# Side-chain swaps in a minibinder against a carrier domain-containing protein

The target is a carrier domain-containing protein from Candidatus Peribacteria.

Target sequence: MLELDSHEEARRIVQENLIGHISDVTAHHLEDETLRLQELGADSLEVTDVLIETETDVQDLLDKHQLHVDHFTLQTDVTPETTIATFIEAIAKAIDGIVETSATQREEIKKP

Starting binder sequence: SNEEKKQYVIEAFSEYIRRVLERSGDKEVIIDFMVYLLKQGYLTEETLAEVLDYLGKKEPEFKVEVLYLEIKLKREAEKLRAQ

The two are predicted to dock like this:
């Protein structure tokens, strides 16, 4: 893939982790992205799992696209009031920034 | 169960820390994440200490880094309790 669709990948990663780590959450629950994380019924350990695995999955995604960062971190606090849409947006925005920075650096290095 | 969830978190976070240490050595990112989890009440100091103990036993090559993180965890947790 010549282009990474940051929003689609962020949505996929966040949704997969919400379904995978919060008890009783299904794809149907996630159709309404205005839902807050607290409305999914996540407990503290489940939220922790989602956060850890999301950062890990994003780092793996970046590695597969040869986007060189030391480590991916989510700069926005995720709280029970955070909506699914806001969570996805924060991840997508962070990925977009990395993609843009990496592309600029590669062009500067390879130019004669 | 809650015990299985806790063990999963311990292993997952240990692996996350290992990857950060191997990739960059940036212990401050790890400390910031631990403090965030403490502030939100998502994890306890005890569980975070178990994460570091698990990592230190699994990856002896990071003993110095784990010791640093353990000391900083205690200090940051004390700061939070004093508030």
């Amino acid at each position: 893939m010549l282009e990474l669709d940051s929003h689609e990948e962020a949505r996929r990663i966040v949704q997969e982790n919400l379904i995978g780590h919060i008890s009783d959450v299904t794809a149907h629950h996630l159709e309404d992205e205005t839902l807050r994380l607290q409305e999914l019924g996540a407990d503290s350990l489940e939220v922790t799992d989602v956060l850890i695995e999301t950062e890990t999955d994003v780092q793996d995604l970046l590695d597969k696209h040869q986007l060189h960062v030391d480590h991916f971190t989510l700069q926005t606090d995720v709280t029970p009031e955070t909506t699914i849409a806001t969570f996805i947006e924060a991840i997508a925005k962070a990925i977009d920034g990395i993609v843009e920075t990496s592309a600029t650096q590669r062009e500067e290095i390879k130019k004669p | 169960s809650n015990e299985e969830k806790k063990q999963y978190v311990i292993e997952a976070f240990s692996e996350y820390i290992r990857r950060v240490l191997e990739r960059s050595g940036d212990k401050e990112v790890i400390i910031d994440f631990m403090v965030y989890l403490l502030k939100q009440g998502y994890l306890t100091e005890e569980t975070l200490a178990e994460v570091l103990d698990y990592l230190g036993k699994k990856e002896p090559e990071f003993k110095v880094e784990v010791l640093y993180l353990e000391i900083k965890l205690k200090r940051e947790a004390e700061k939070l309790r004093a508030q």

All structures and effects on binding described here are computed, not measured.

## 1. Val29 to Leu

For the Val29 to Leu variant, the predicted verdict is a greatly impaired binder. In the starting design, which is the baseline, Val29 of the binder's second helix rests against target His71. The leucine variant cannot be placed reliably, so its contacts offer no explanation.

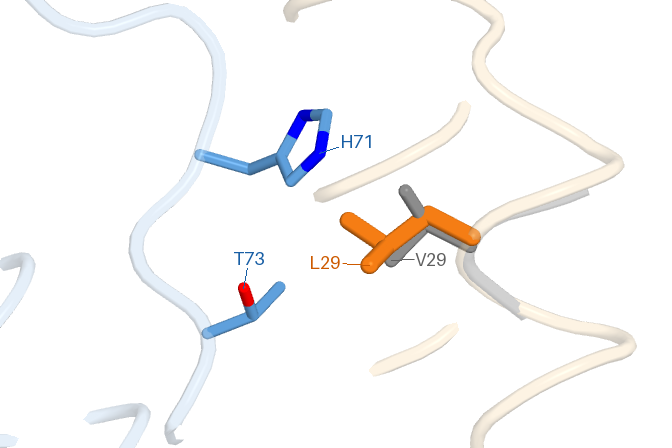
Val29 to Leu, overlaid on the baseline pose, with the old side chain gray, the new one orange, and target His71 and Thr73 blue. Here and below, any dashes link polar atoms that lie close in one sampled model; some don't hold up in repeat predictions, and the text doesn't count them.

## 2. Val9 to Phe, Arg23 to Tyr, Tyr42 to Arg

Introducing Val9 to Phe, Arg23 to Tyr and Tyr42 to Arg sharply decreases predicted affinity. In the first helix, Phe9 adds contact with target Leu45, but Tyr23 forfeits a salt bridge to target Asp63 and hydrogen bonds to the target backbone. In the binder's loop, Arg42 loses the tyrosine's packing against target Val47 and Leu51. Either loss could contribute.

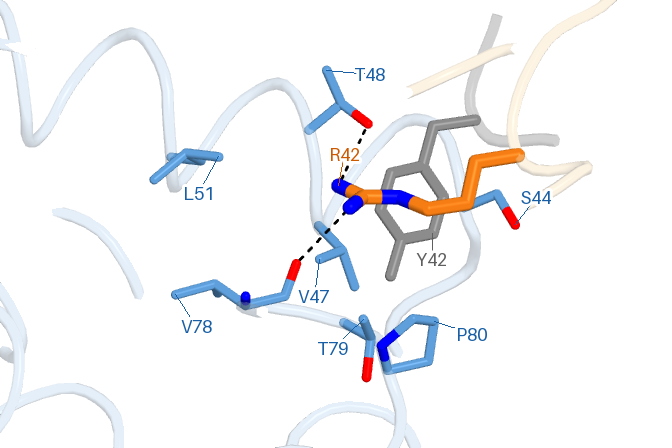
Tyr42 to Arg near target Ser44, Val47, Thr48, Leu51 and Val78.

## 3. Val9 to Ile

Given Val9 to Ile, the baseline is expected to bind far worse. Val9 sits against target Thr48, whereas the variant has no dependable binding mode. Why one extra carbon costs so much in this background is unclear.

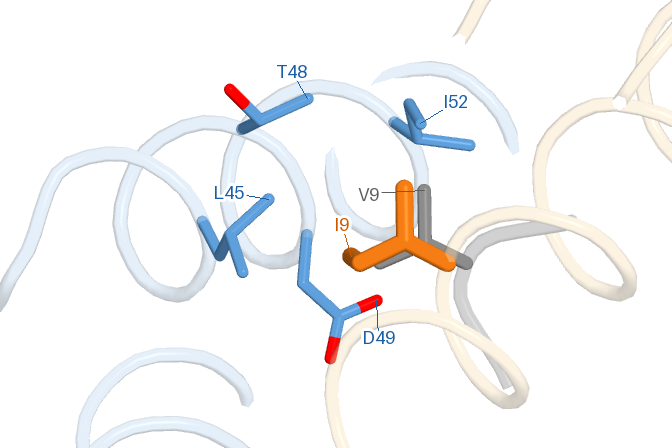
Val9 to Ile beside target Leu45, Thr48, Asp49 and Ile52.

## 4. Lys5 to Arg, Val29 to Ser, Tyr42 to Phe

When Lys5 to Arg, Val29 to Ser and Tyr42 to Phe are introduced, the modelled complex is much weaker. In the baseline, Lys5 pairs with target Asp43 and Glu46, Val29 meets target His71, and Tyr42 hydrogen-bonds to the backbone of target Val78. Losing the tyrosine hydroxyl may matter, but the variant's placement is uncertain and no swap is isolated.

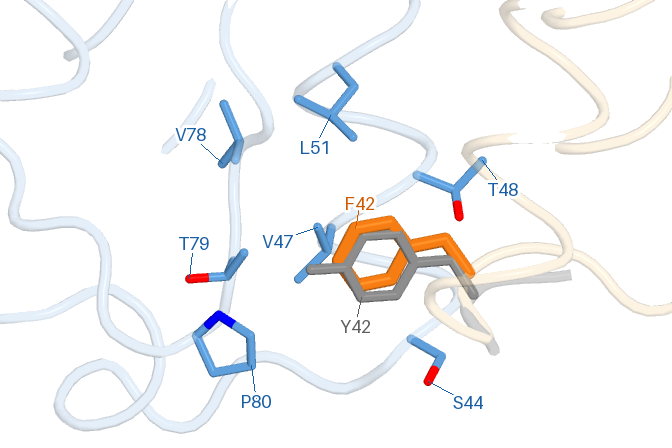
Tyr42 to Phe, overlaid on the baseline pose, near target Val47, Leu51 and Val78.

## 5. Arg19 to Asn

The computed verdict on Arg19 to Asn is a severely impaired binder. Arg19, in the first helix, forms a salt bridge with target Asp60. A short, neutral asparagine presumably cannot replace it, although no trustworthy model of this complex emerges.

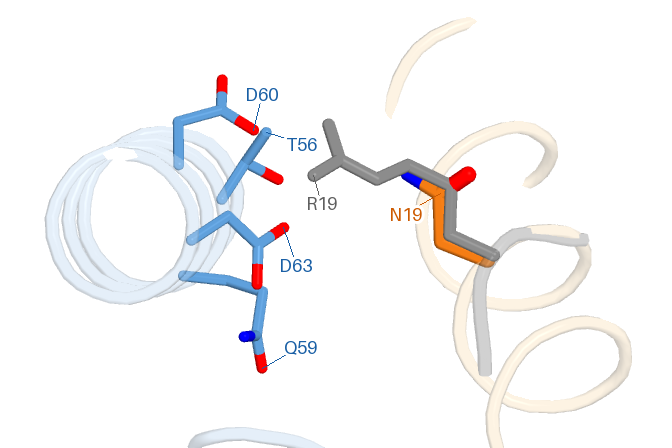
Arg19 to Asn, overlaid on the baseline pose, near target Thr56 and Asp60.

## 6. Leu43 to Phe

Introducing Leu43 to Phe greatly lowers predicted affinity. This loop position touches target Thr48 with either side chain, so the contacts do not account for the loss.

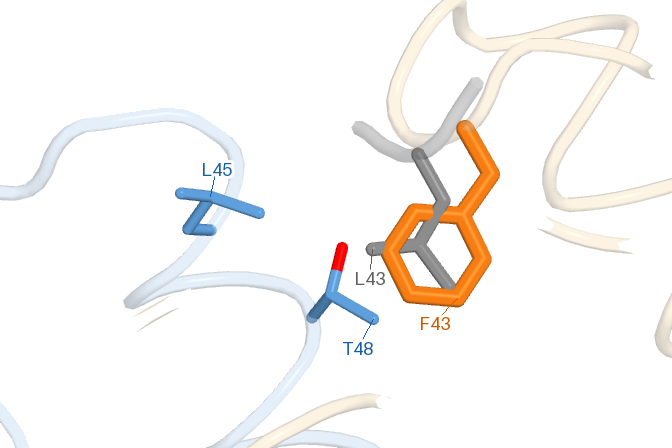
Leu43 to Phe beside target Leu45 and Thr48.

## 7. Phe33 to Tyr

If the binder is given Phe33 to Tyr, it is predicted to bind far worse. Phe33, in the second helix, lies against target Ile52 and Glu55. The variant finds no convincing placement, perhaps because the added hydroxyl is costly to bury.

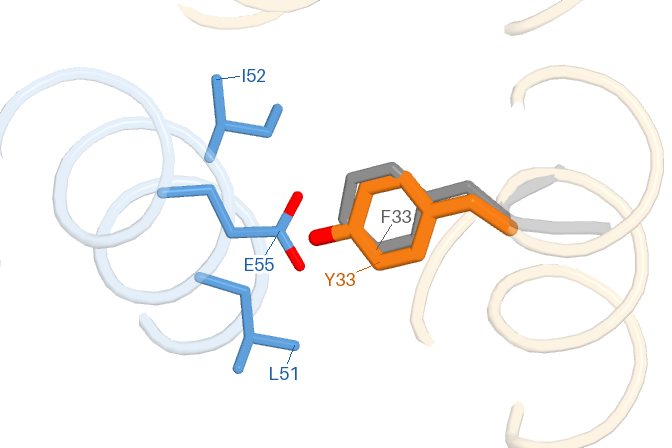
Phe33 to Tyr, overlaid on the baseline pose, near target Leu51, Ile52 and Glu55.

## 8. Ala12 to Lys, Val20 to Ile, Tyr36 to Met

When Ala12 to Lys, Val20 to Ile and Tyr36 to Met are introduced, the predicted complex is tighter. Ala12, in the first helix, hardly reaches the target, whereas Lys12 forms a salt bridge with target Glu53. Ile20, like valine, only grazes target His71. Met36, in the second helix, keeps contact with target Asp77 but gives up target Leu51 and Val78, while binder Gln40 and Gly41 newly engage target Thr79 and Ser44.

The charge pair plausibly helps, though the swaps cannot be credited separately. This variant becomes the baseline.

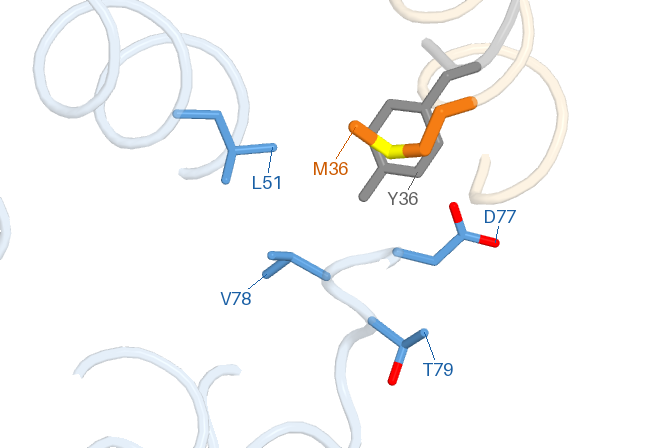
Tyr36 to Met near target Leu51, Asp77, Val78 and Thr79.

## 9. Lys12 to Arg

For Lys12 to Arg, the predicted verdict is a roughly equivalent binder. Arginine loses packing against target Glu53 but preserves the salt bridge, suggesting that charge matters more than shape here. The baseline keeps lysine.

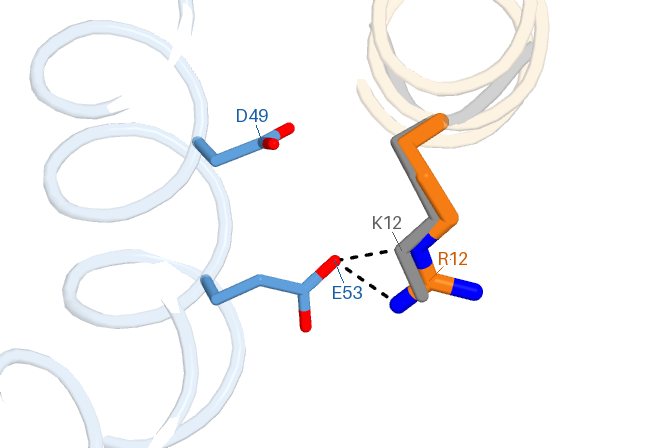
Lys12 to Arg beside target Asp49 and Glu53.

## 10. Lys5 to Arg, Tyr8 to Phe, Tyr16 to Lys

Introducing Lys5 to Arg, Tyr8 to Phe and Tyr16 to Lys leaves predicted affinity about unchanged. Along the first helix, Arg5 pairs with target Asp43 but no longer Glu46, and Phe8 loses touch with target Asp49. Lys16 replaces a hydrogen bond to target Glu55 with a salt bridge, and binder Lys12 gains a bridge to target Asp49. Gains and losses may cancel, and the baseline stands.

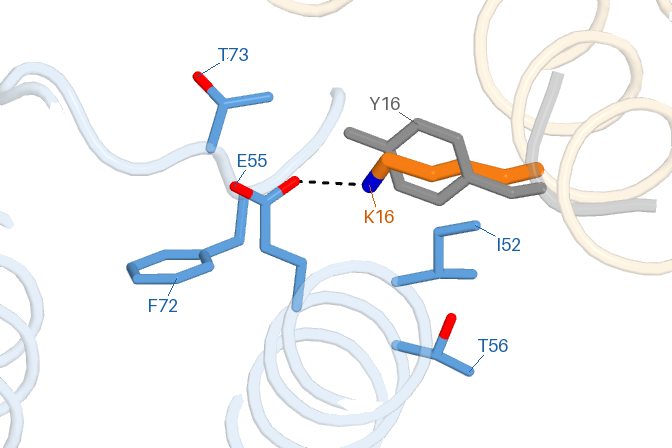
Tyr16 to Lys near target Ile52, Glu55 and Thr56.

## 11. Lys5 to Gly, Tyr16 to Met, Gly41 to Ser

Given Lys5 to Gly, Tyr16 to Met and Gly41 to Ser, the binder is expected to bind far worse. No reliable complex emerges, so explanations are tentative. Gly5 cannot form the salt bridges to target Asp43 and Glu46, Met16 cannot donate the hydrogen bond to target Glu55, and Ser41 might distort the loop whose backbone bonds to target Ser44.

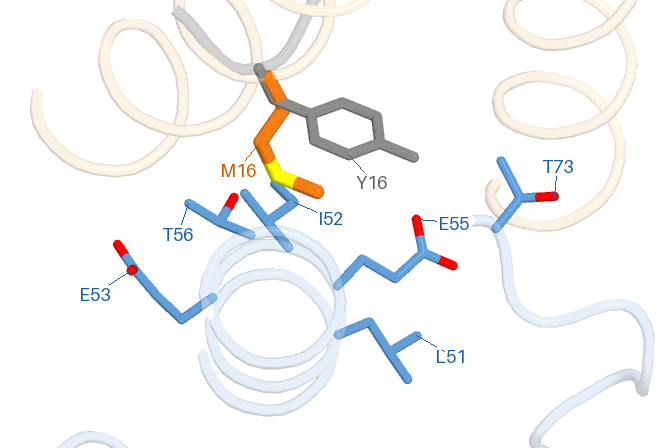
Tyr16 to Met, overlaid on the baseline pose, near target Ile52 and Glu55.

## 12. Tyr16 to His

When Tyr16 to His is introduced, the modelled complex is tighter. Histidine retains the packing against target Ile52 and Glu55 and the hydrogen bond to Glu55, and adds a bond to target Thr56. Binder Lys12 also reaches target Asp49 and Ile52, and binder Phe33 regains target Glu55. The smaller polar ring may let its neighbors settle closer. His16 joins the baseline.

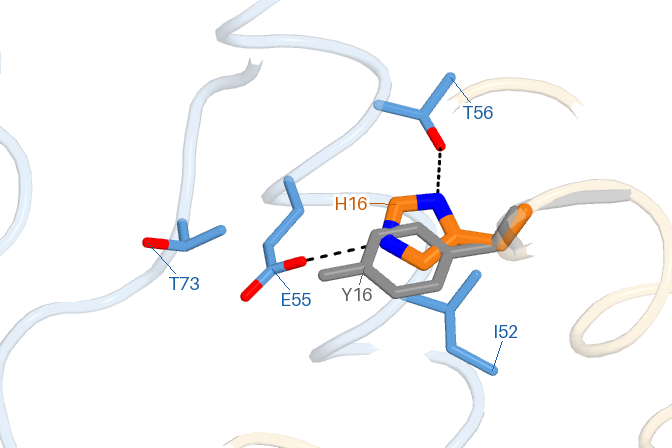
Tyr16 to His near target Ile52, Glu55 and Thr56.

## 13. Val29 to Ala

The computed verdict on Val29 to Ala is an essentially equivalent binder. Valine contacts target His71 and Thr73, whereas alanine merely brushes Thr73, so that packing appears dispensable. The baseline is unchanged.

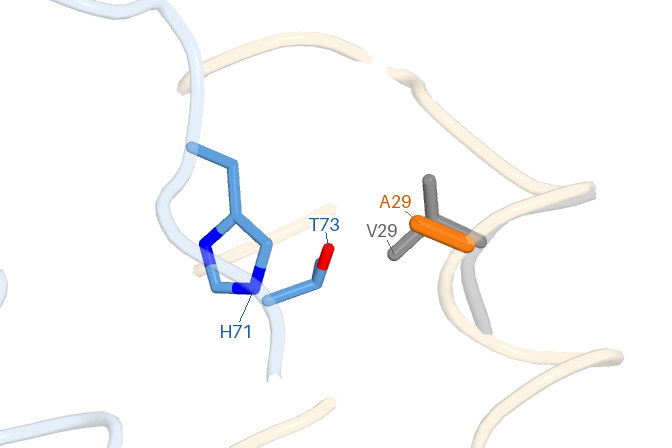
Val29 to Ala beside target His71 and Thr73.

## 14. Lys12 to Phe

Introducing Lys12 to Phe steeply reduces predicted affinity. Lys12 bridges target Asp49 and Glu53, and the variant cannot be positioned with confidence. An uncharged ring probably suits this acidic patch poorly.

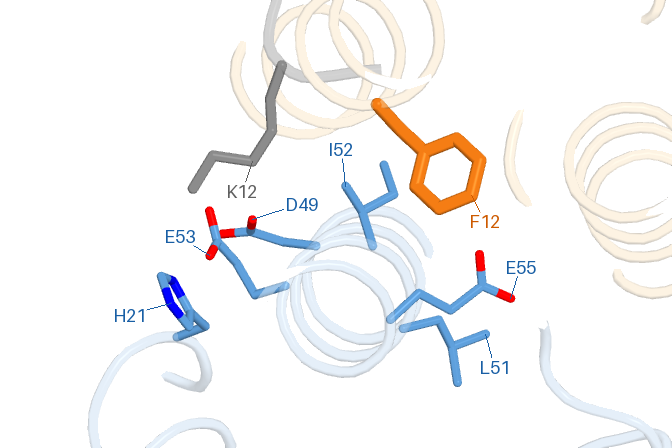
Lys12 to Phe, overlaid on the baseline pose, near target Asp49, Ile52 and Glu53.

## 15. Asp26 to Tyr, Val29 to Met, Lys39 to Arg

If given Asp26 to Tyr, Val29 to Met and Lys39 to Arg, the binder is predicted to bind much as before. Loop residue Tyr26 keeps contact with target His71 and adds packing and a hydrogen bond to target Asp70. Met29 still meets target His71 and Thr73, and Arg39 preserves the salt bridge to target Asp77. The added contacts bring no evident net benefit, and the swaps are not kept.

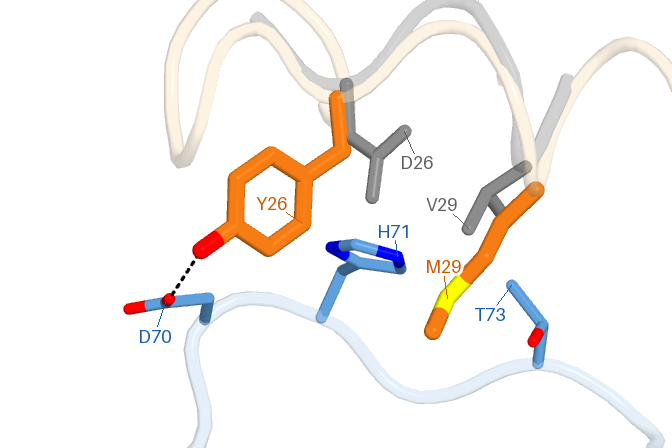
Val29 to Met and Asp26 to Tyr near target Asp70, His71 and Thr73.

## 16. Phe13 to Gly, Arg19 to Lys, Phe33 to Met

When Phe13 to Gly, Arg19 to Lys and Phe33 to Met are introduced, the predicted complex is much weaker. Gly13 loses most contact with target Ile52, Lys19 drops the salt bridge to target Asp60, and Met33 no longer reaches target Leu51. Binder Lys12 also releases target Asp49 and Ile52. Reduced nonpolar packing and a glycine-loosened first helix are plausible causes, but no single swap can be blamed.

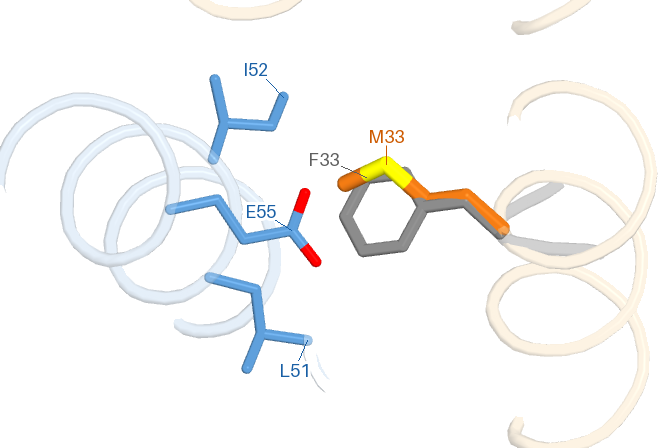
Phe33 to Met beside target Leu51, Ile52 and Glu55.

## 17. Arg23 to His

For Arg23 to His, the predicted verdict is an impaired binder. Arg23 contacts target Gln59, pairs with target Asp63 and hydrogen-bonds to the backbone of target Val69 and Asp70. Histidine touches Asp70 but keeps only the bond to Val69. As with tyrosine here, it likely lacks the necessary reach and charge.

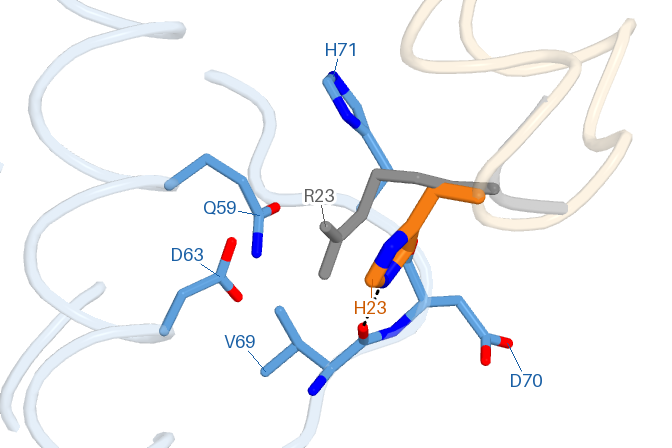
Arg23 to His near target Gln59, Asp63, Val69 and Asp70.

## 18. Val9 to Ile, Val29 to Ala, Gln40 to Asn

Introducing Val9 to Ile, Val29 to Ala and Gln40 to Asn increases predicted affinity. Ile9 keeps target Leu45 and trades target Thr48 for Asp49, while Ala29 maintains contact with target His71 and Thr73. Asn40, ending the second helix, stays against target Thr79 and adds a hydrogen bond to target Asp77.

That bond may help, but Asn40 is not tested alone. Ala29 by itself is about neutral, and Ile9 is strongly unfavorable in the starting design, so its effect seems to depend on context. All three swaps are carried forward.

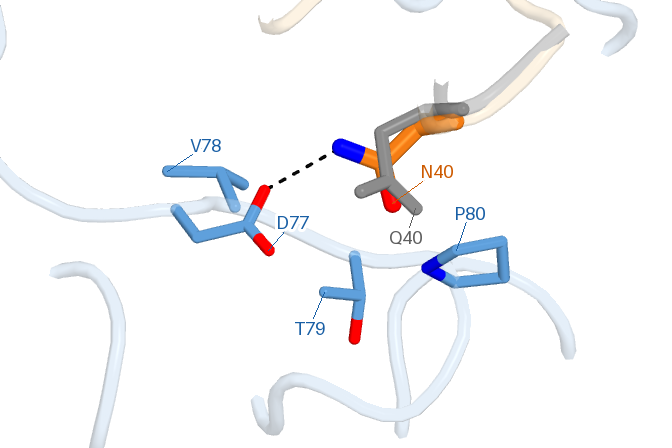
Gln40 to Asn near target Asp77 and Thr79.

## Final design and interface preferences

Variant 18 is the best overall and is predicted to bind far better than the starting design.

Final binder sequence: SNEEKKQYIIEKFSEHIRRILERSGDKEAIIDFMVMLLKNGYLTEETLAEVLDYLGKKEPEFKVEVLYLEIKLKREAEKLRAQ

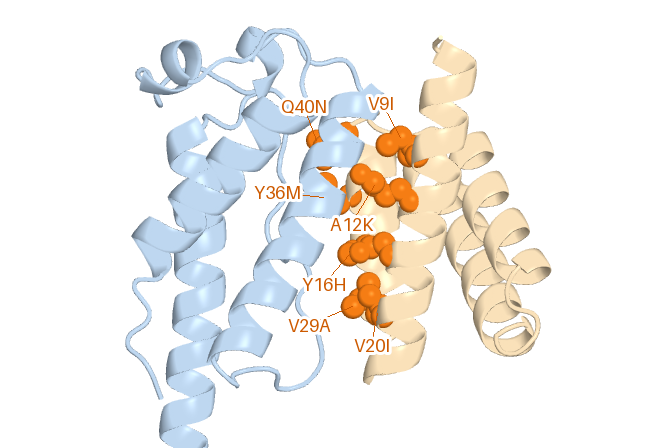
The final complex, with the target pale blue, the binder pale orange and side chains that differ from the start as orange spheres.

The predictions favor positive side chains facing the target's acidic residues: binder Lys5 at target Asp43 and Glu46, Lys12 or Arg12 at target Glu53, Arg23 at target Asp63, and Lys39 or Arg39 at target Asp77. They also favor aromatic packing over target Val47, Leu51 and Ile52, supplied by binder Phe13, Phe33 and Tyr42. Compact hydrogen-bonding groups complete the interface, with binder His16 at target Glu55 and Thr56 and, less certainly, binder Asn40 at target Asp77.

The models disfavor phenylalanine at binder positions 12 and 43, histidine at 23 and tyrosine at 33. They also argue for keeping binder Arg19, although its salt bridge is not among the final contacts. Binder positions 9 and 29 follow no simple size rule, so swaps there are best judged in the sequence that will carry them.